The target was molybdenum cofactor guanylyltransferase from Histophilus somni.

Target sequence: MATTISAVILAGGQAKRMAGLDKGLQLLQGKPLYQHCLQRLTNQVSSISINANRHQAIYQQSGVEVFGDELEDFQGPLSGILTALERANTDFVLFVPCDSPFLPLNLCEKLQSAVENSKSLLAYANDGEREHPAFSLLSTQLKLPLRVYLQSGHRQMLQFFRQHKAISVDFSLQKQAFVNMNTLQDIEKYQNIYA

Starting minibinder: MSELRRRLAEVLEEHAEELVREPEDLERLRRVFERLREEAVRQGASGRQMRRLERKERYVMEDVEENPDFIKLIRAELRAFLRSF

Here is the predicted structure of the unmutated complex.
């Protein structure tokens, strides 16, 4: 029986805003950033949903499920991750940020291989220089430990990941795939690559 | 759908035309949230559910202030929120 994996695009949290608007809704080559992510995930997982606390109606136009954070007392990406794990019907959930339109097409495959080979519950990407924990694969078995972690007042992603012996998977040959769009200037830089 | 979710959806639809009448009419938007809060209290909403509603109100008010055109989408936005409430 094959391991089942769904994906969640993380579009929540106040840090995800750009010029007063959600980063995921900014246009790159005429398409919202989150839709670039959605397109690149389509052949990697069985289903995709979006975690967003703002502009939910706009994200809903994509036709995929949109959900907000259940635990409003906690902030940061782990809150959306917990909600996703508690809602999931798959063995693992793949997480990506909404502002990384060039995410690797083999992201799920490499992270899945890592968790299967090591019997780990958790893997995440590095680019050879930086850790990228928002690109991660988590077993749904982690939902209770994560809830306890957040309820204890912790919120740091890498701390949780290390406590659960996460595998850091090397994507150094694909470093440019981890470019994120933090500013309108970042987006402008990439508008002309495929005109 | 839970009884709380169903009742909040009914309150939203009863006031839907108020929400789409005028851009920048934040007082009407505040009144809709007030009615949603009153109904949530009536239906026995938990403290967590009340805080979710308050957080949503804050985000929506901020979003409309920063982008007034968002008022045109408020009805759809609140429907989407209540579906996951």
């Amino acid at each position: 029986m094959a391991t089942t994996i769904s994906a969640v695009i993380l579009a929540g949290g106040q840090a995800k805003r750009m010029a007063g608007l959600d980063k995921g809704l900014q246009l790159l080559q005429g398409k919202p950033l989150y839709q670039h992510c959605l397109q690149r995930l389509t052949n990697q997982v069985s289903s995709i949903s979006i975690n967003a606390n703002r502009h939910q109606a706009i994200y809903q136009q994509s036709g995929v499920e949109v959900f907000g954070d259940e635990l409003e007392d906690f902030q940061g990406p782990l809150s959306g991750i917990l909600t996703a794990l508690e809602r999931a019907n798959t063995d693992f959930v793949l997480f990506v940020p909404c502002d990384s339109p060039f995410l690797p097409l083999n992201l799920c495959e490499k992270l899945q291989s890592a968790v299967e080979n090591s019997k780990s519950l958790l893997a995440y990407a590095n680019d050879g220089e930086r850790e990228h924990p928002a690109f991660s694969l988590l077993s749904t078995q982690l939902k209770l430990p994560l809830r306890v972690y957040l309820q204890s007042g912790h919120r740091q992603m890498l701390q949780f990941f290390r406590q659960h012996k996460a595998i850091s998977v090397d994507f150094s040959l694909q470093k440019q795939a981890f470019v994120n769009m933090n500013t309108l200037q970042d987006i402008e830089k990439y508008q002309n690559i495929y005109a | 759908m839970s009884e709380l979710r169903r009742r909040l959806a009914e309150v939203l639809e009863e006031h839907a035309e108020e929400l789409v009448r005028e851009p920048e009419d934040l007082e009407r938007l505040r009144r809709v949230f007030e009615r949603l809060r009153e109904e949530a209290v009536r239906q026995g909403a938990s403290g967590r559910q009340m805080r979710r509603l308050e957080r949503k109100e804050r985000y929506v008010m901020e979003d409309v202030e920063e982008n007034p055109d968002f008022i045109k989408l408020i009805r759809a936005e609140l429907r989407a929120f209540l579906r996951s409430f």

All structures and binding outcomes here are computed predictions, with no experimental measurements behind them.

## Design 1

R52N+F70S put smaller polar side chains on binder helices 3 and 4. The starting binder had no reliable placement on the target, so neither old residue had assignable contacts. The design ranked lower than the start. Its placement was just as uncertain, leaving the drop unexplained.

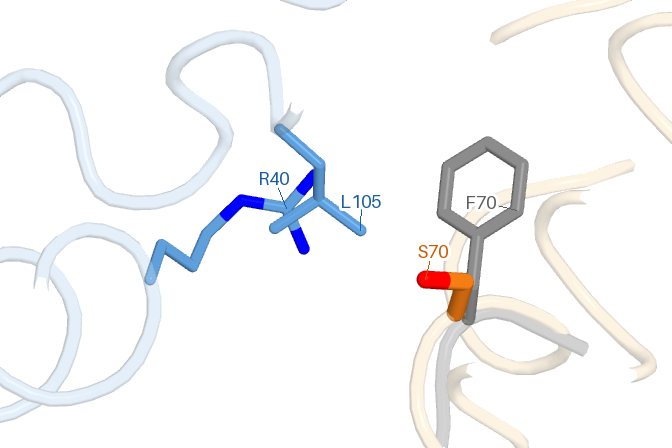
F70S near target R40 and L105, with the old binder laid onto the new pose, the old side chain gray, the new one orange and target residues blue. These views use one predicted model apiece and draw its polar contacts as dashes; the text counts only contacts that most of the models share.

## Design 2

H15W+A16G+E77Q changed two neighbors on the starting binder's helix 1 and neutralized an acid on helix 4, none with known partners. Predicted affinity was lower, and no clear binding mode emerged. Glycine may have loosened helix 1, though its effect was not isolated.

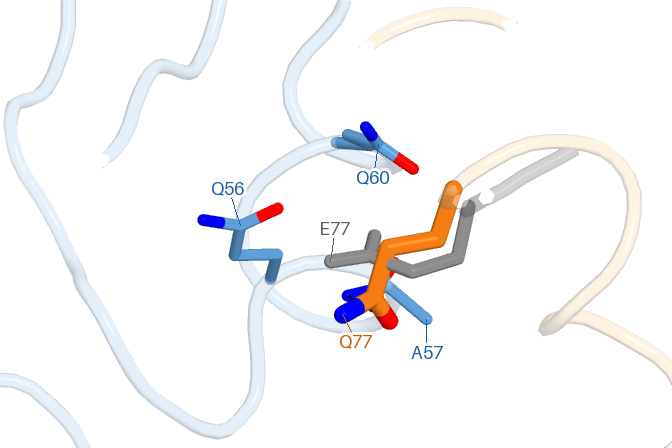
E77Q near target Q56, A57 and Q60, with the old binder overlaid on the new pose.

## Design 3

R28Q+D63E+E77A removed charges from binder helices 2 and 4 and lengthened an acid on helix 3. The combination was computed to be unfavorable relative to the start. Neither binder docked convincingly, so no particular contact could be blamed.

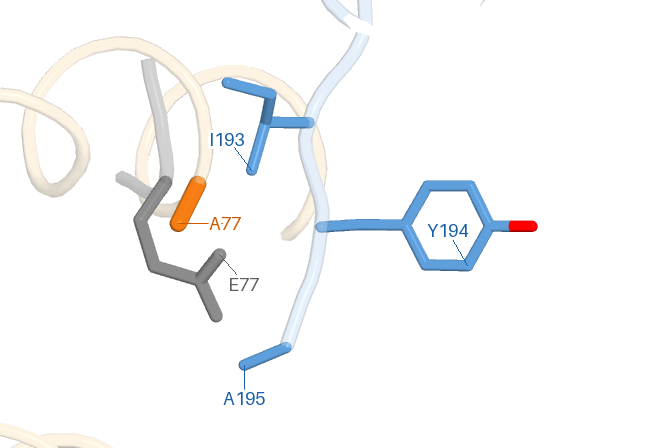
E77A near target I193, Y194 and A195, with the old binder superposed on the new pose.

## Design 4

E62Q+E77N+F81L turned acids on binder helices 3 and 4 into amides and replaced a helix 4 aromatic ring with leucine. This design was predicted to bind more weakly than the start, again without an interface dependable enough to suggest why.

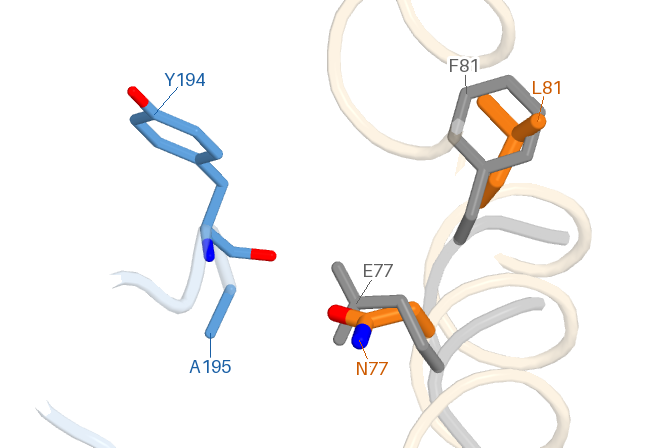
E77N and F81L near target Y194 and A195, with the old binder overlaid.

## Design 5

E62Y+E77M gave the same two acidic positions larger, more hydrophobic side chains. The pair was predicted to be damaging, and the start remained the best design so far. The added nonpolar surface did not settle the binder on any site.

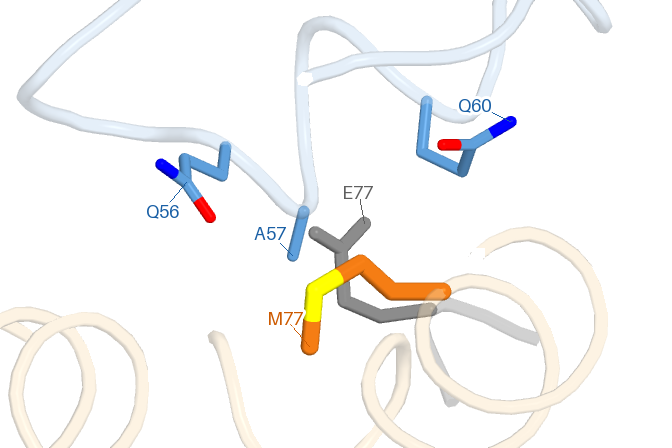
E77M near target Q56, A57 and Q60, with the old binder superposed.

## Design 6

E62Q+E66Q+F81Q put glutamine in place of two acids on binder helix 3 and a phenylalanine on helix 4. The swaps were predicted to be tolerated, ranking about level with the start, and were not kept. With the pose still unresolved, this said little about their suitability in a formed interface.

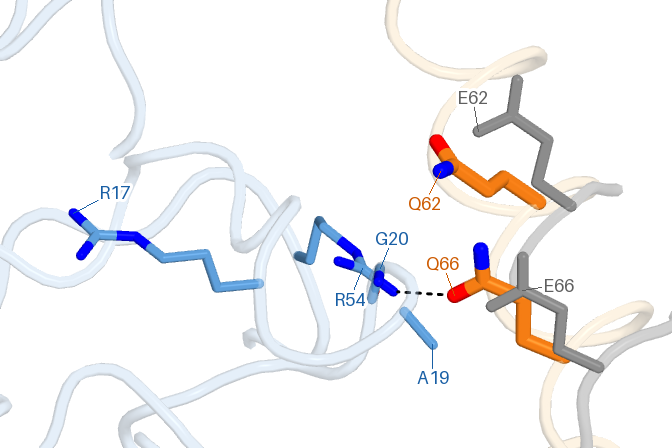
E66Q and E62Q with target R17, A19, G20 and R54.

## Design 7

R48F+Y59H+F81T added an aromatic ring early in binder helix 3, shrank one farther along and removed one from helix 4. Predicted affinity fell below that of the start. There were no trustworthy contacts to compare.

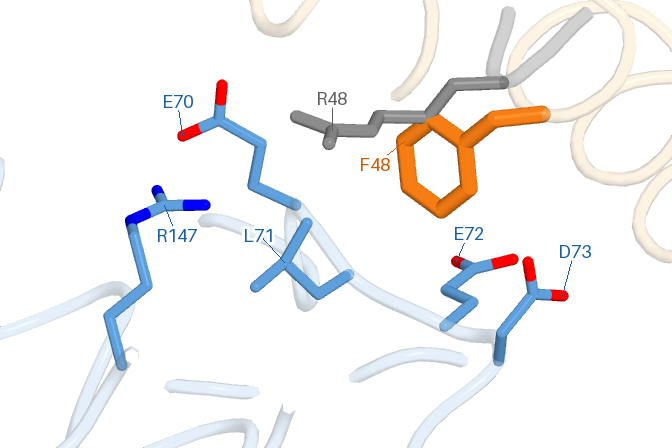
R48F with target E70, L71, E72, D73 and R147.

## Design 8

L4A+R48E trimmed a leucine on binder helix 1 and reversed a charge on helix 3. The design ranked lower than the start and likewise lacked a credible pose. Poorer packing within the binder or charge repulsion could have contributed, but neither was established.

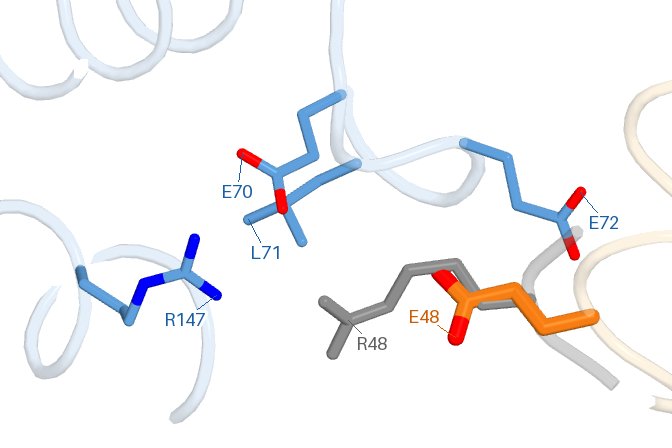
R48E with target E70, L71, E72 and R147.

## Design 9

H15R+R52L+A76P altered helices 1, 3 and 4 of the starting binder, at residues with no defined partners. The design was predicted to bind more tightly and became the best design so far.

It also had an interpretable pose. Binder P76 rested against target A57, L52 just grazed the acidic target loop at D69, E70 and E72, and R15 made no lasting contact. Proline's compact ring plausibly suited the small nonpolar surface of alanine, but all three swaps were carried forward together and none could take sole credit.

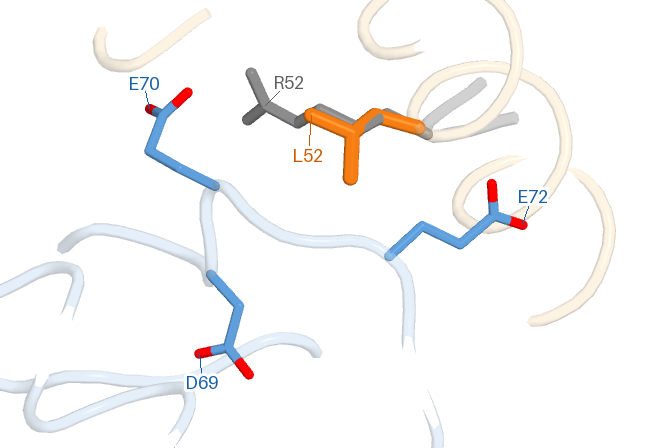
R52L with target D69, E70 and E72.

## Design 10

E77T+F81E changed binder helix 4. E77 had hydrogen-bonded to the backbone of target H55, Q56 and A57 while lying against the first two, and the backbone of F81 had bonded to target Q56. Predicted affinity was far lower than for design 9, and the defined pose disappeared. A carboxylate suits the exposed backbone NH groups where a target helix begins, and threonine probably lacked the reach and charge to substitute. F81E may have added to the loss.

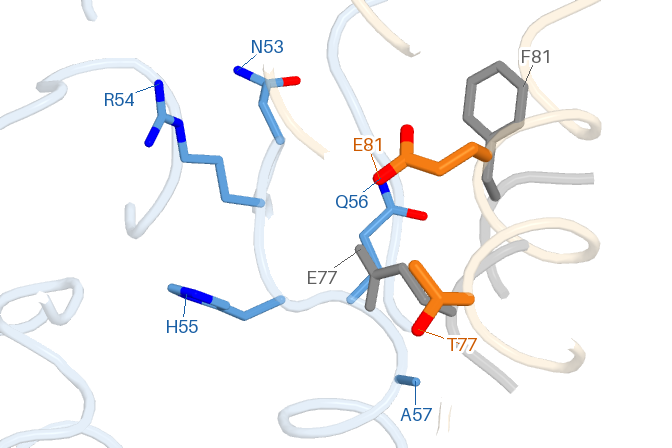
E77T and F81E with target N53, R54, H55, Q56 and A57.

## Design 11

L12A+E54R shortened a side chain on binder helix 1 and reversed a charge on helix 3. Neither old residue had consistently touched the target. The pair was computed to be favorable over design 9 and was kept.

The new residues also stayed off the target. Elsewhere, binder R55 lost a hydrogen bond to the backbone of target D69, and binder S84 lost its contact with target F67. These changes did not explain the gain, which may have come from the binder's internal packing or overall charge.

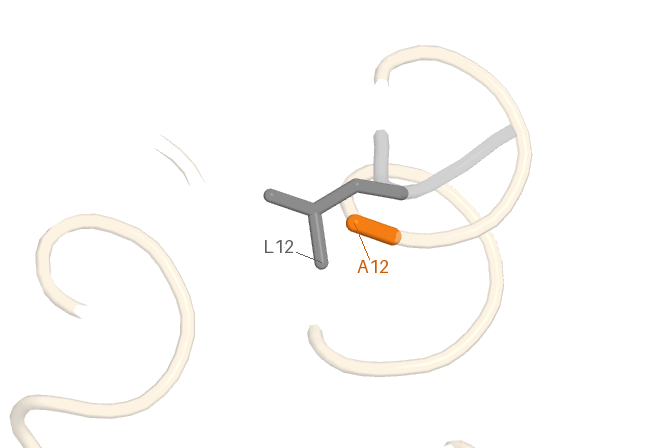
L12A, with no target residue close enough to draw.

## Design 12

R51Y+L52R+D63Q all fell on binder helix 3. R51 and L52 had leaned on target E72, R51 also forming a salt bridge, while D63 had paired with target R54 and touched H55. The design ranked far below design 11 and could no longer be placed reliably. Removing charged partners from two salt bridges was a likely cause, although the return of arginine at 52 could also have mattered.

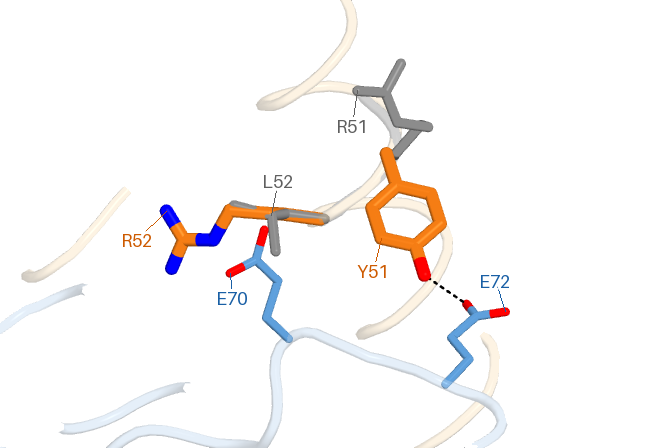
R51Y and L52R near target E70 and E72, with the old binder overlaid.

## Design 13

P76Y+E77Q changed neighbors on binder helix 4, where P76 had sat against target A57 and E77 had held the backbone of target H55 through A57. The swaps were predicted to be severely damaging relative to design 11, and no clear pose survived. Tyrosine may have been too bulky for the proline's place, and glutamine, despite matching glutamate's length, would accept backbone hydrogen bonds less strongly.

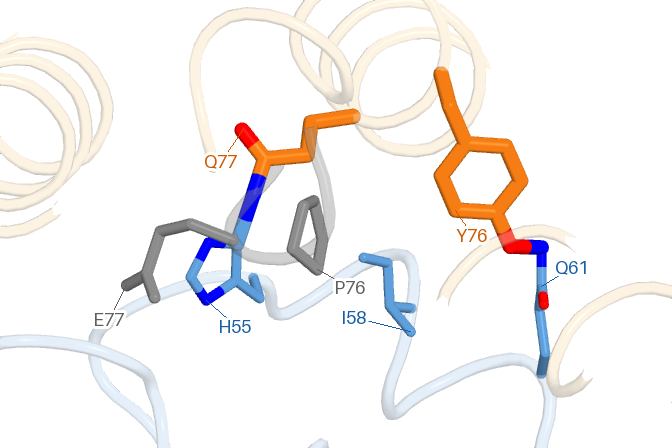
E77Q and P76Y near target H55, I58 and Q61, with the old binder superposed.

## Design 14

Y59W+D63E+E77A involved binder helices 3 and 4. Y59 had lain against target N53 and R54, D63 had engaged target R54 and H55, and E77 had bonded to the adjoining backbone. The design was predicted to bind far more weakly than design 11, with its placement uncertain. Alanine could not supply glutamate's hydrogen bonds, which may have been enough to cause the drop, so the two conservative swaps could not be judged separately.

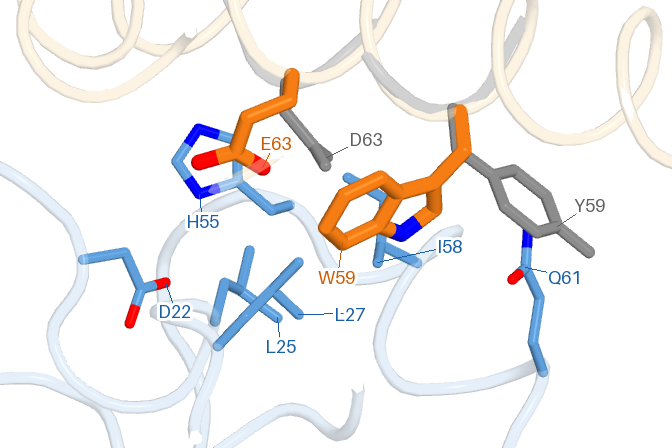
D63E and Y59W near target D22, L25, L27, H55, I58 and Q61, with the old binder overlaid.

## Design 15

L52R+F70Y+L73E made three hydrophobic binder residues more polar. L52 on helix 3 had touched target E72, while on helix 4 F70 had covered target H55 and I58 and L73 had also met I58. Predicted affinity dropped far below that of design 11, and the binding mode became unclear. A charge beside target I58 would be costly to bury, making L73E a reasonable suspect, though the new hydroxyl and arginine could have shared the blame.

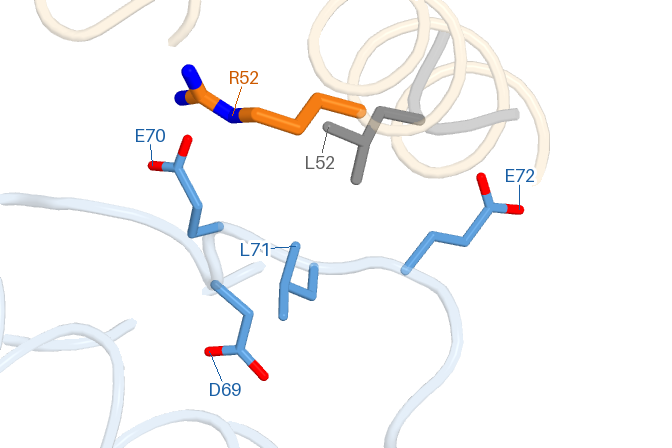
L52R with target D69, E70, L71 and E72.

## Design 16

A9Y+E24G+E65R changed binder helix 1, a loop and helix 3, at residues without persistent target contacts. The design ranked higher than design 11 and became the best design so far. The new side chains did not engage the target either, but binder R55 gained a hydrogen bond to the backbone of target L71. The benefit was presumably indirect, perhaps a small shift in pose or a more positive binder facing the acidic target loop.

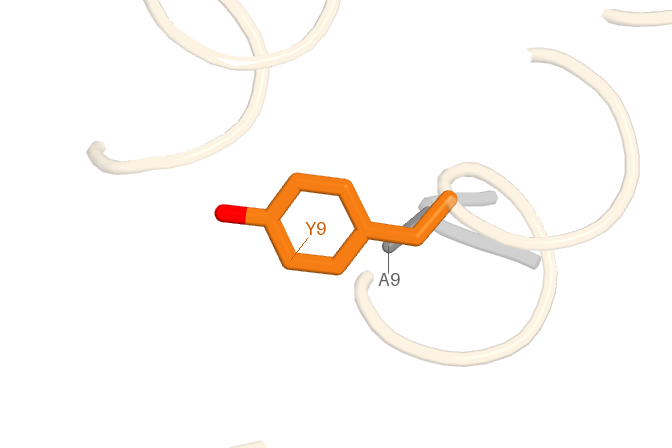
A9Y, with no target residue near enough to show.

## Design 17

Y9E+G24E+V41A put an acid on binder helix 1, restored the loop glutamate and trimmed a valine on helix 2. None of the old residues had a regular target partner. Predicted affinity was essentially unchanged, so design 16 stayed in place.

The replacements made no stable contacts themselves. Binder R55 gained a hydrogen bond to target N53, while binder R48 lost its salt bridge to target E70, possibly offsetting changes. The result suggested that neither Y9 nor G24 was essential.

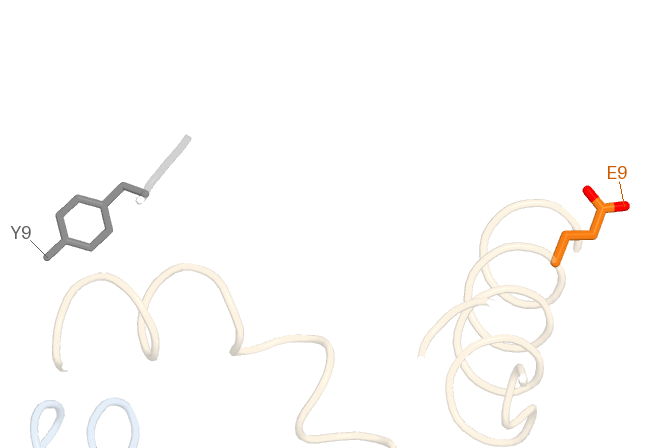
Y9E with the old binder superposed and no target residue close enough to draw.

## Design 18

R55H+E66Y+E77L replaced three charged residues on binder helices 3 and 4. R55 had bonded to the backbone of target L71 and E72, E66 had paired with target R17, and E77 had held the backbone of target H55 through A57. The set was computed to be strongly unfavorable against design 16 and left no dependable pose. Histidine probably lacked arginine's reach, tyrosine could not form the salt bridge, and leucine's side chain could accept no hydrogen bonds, so several attachments may have failed at once.

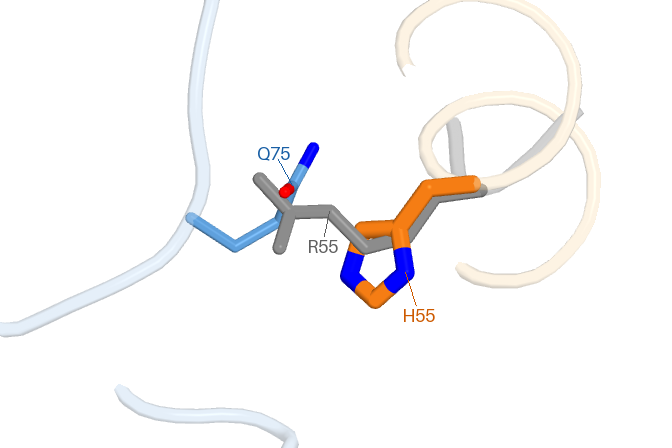
R55H near target Q75, with the old binder overlaid.

## Design 19

R28K+R31E+K72R exchanged basic residues on binder helices 2 and 4 and reversed one helix 2 charge. None of the three had held a contact with the target. Predicted affinity was slightly higher than for design 16, and the swaps were kept.

The new residues remained outside the interface. Binder L73 picked up a contact with target A57, and binder R48 lost its salt bridge to target E70. A subtle reseating of helix 4 might have accounted for the small gain.

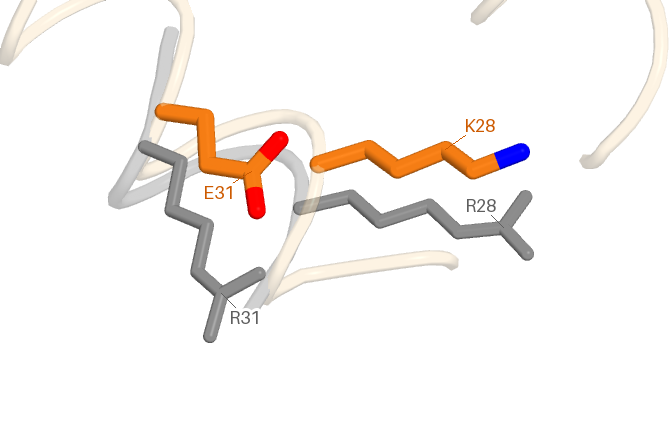
R28K and R31E, with no target residue near enough to show.

## What the predictions favored

Design 19 was the best overall and ranked far higher than the start, although its modelled interface was only moderately confident. It carried A9Y+L12A+H15R+E24G+R28K+R31E+R52L+E54R+E65R+K72R+A76P.

Final sequence: MSELRRRLYEVAEERAEELVREPGDLEKLREVFERLREEAVRQGASGRQMRLLRRKERYVMEDVRENPDFIRLIRPELRAFLRSF

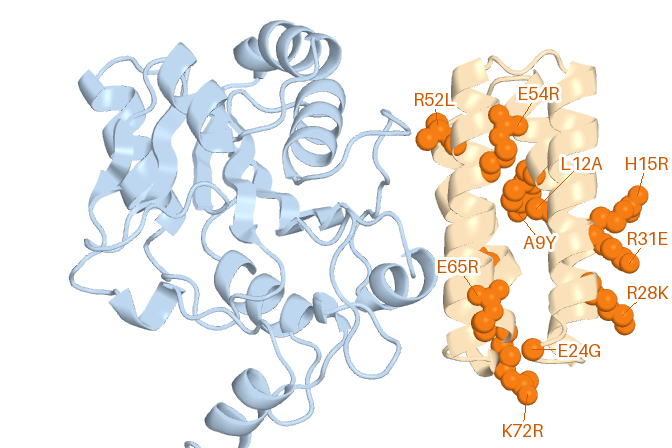
The whole final complex, with the target pale blue, the binder pale orange and side chains that differ from the start as orange spheres.

The predictions favored a binder helix 3 whose charges complemented the target's loops. At its basic end, R48 and R55 bonded to the backbone of target E70 through E72, and R51 paired with target E72, with L52 alongside. In the middle, binder K56 hydrogen-bonded to target N53 and Q56, and the ring of Y59 lay against target N53 and R54. At its acidic end, E62, D63 and E66 met target R17 and R54.

On helix 4, they favored nonpolar side chains at F70, L73 and P76 over target H55, A57 and I58, with small A80 and the backbone of F81 beside target Q56. Glutamate at binder position 77 held the backbone at the start of that target helix. Every design that replaced it ranked lower, though it was never changed alone.

The combinations to avoid were those that removed this glutamate, neutralized the salt bridges of binder R51 and D63, or brought bulk or charge to the nonpolar patch. Once a pose had formed, all further predicted gains came from leaving the contacting residues intact and varying positions outside the interface.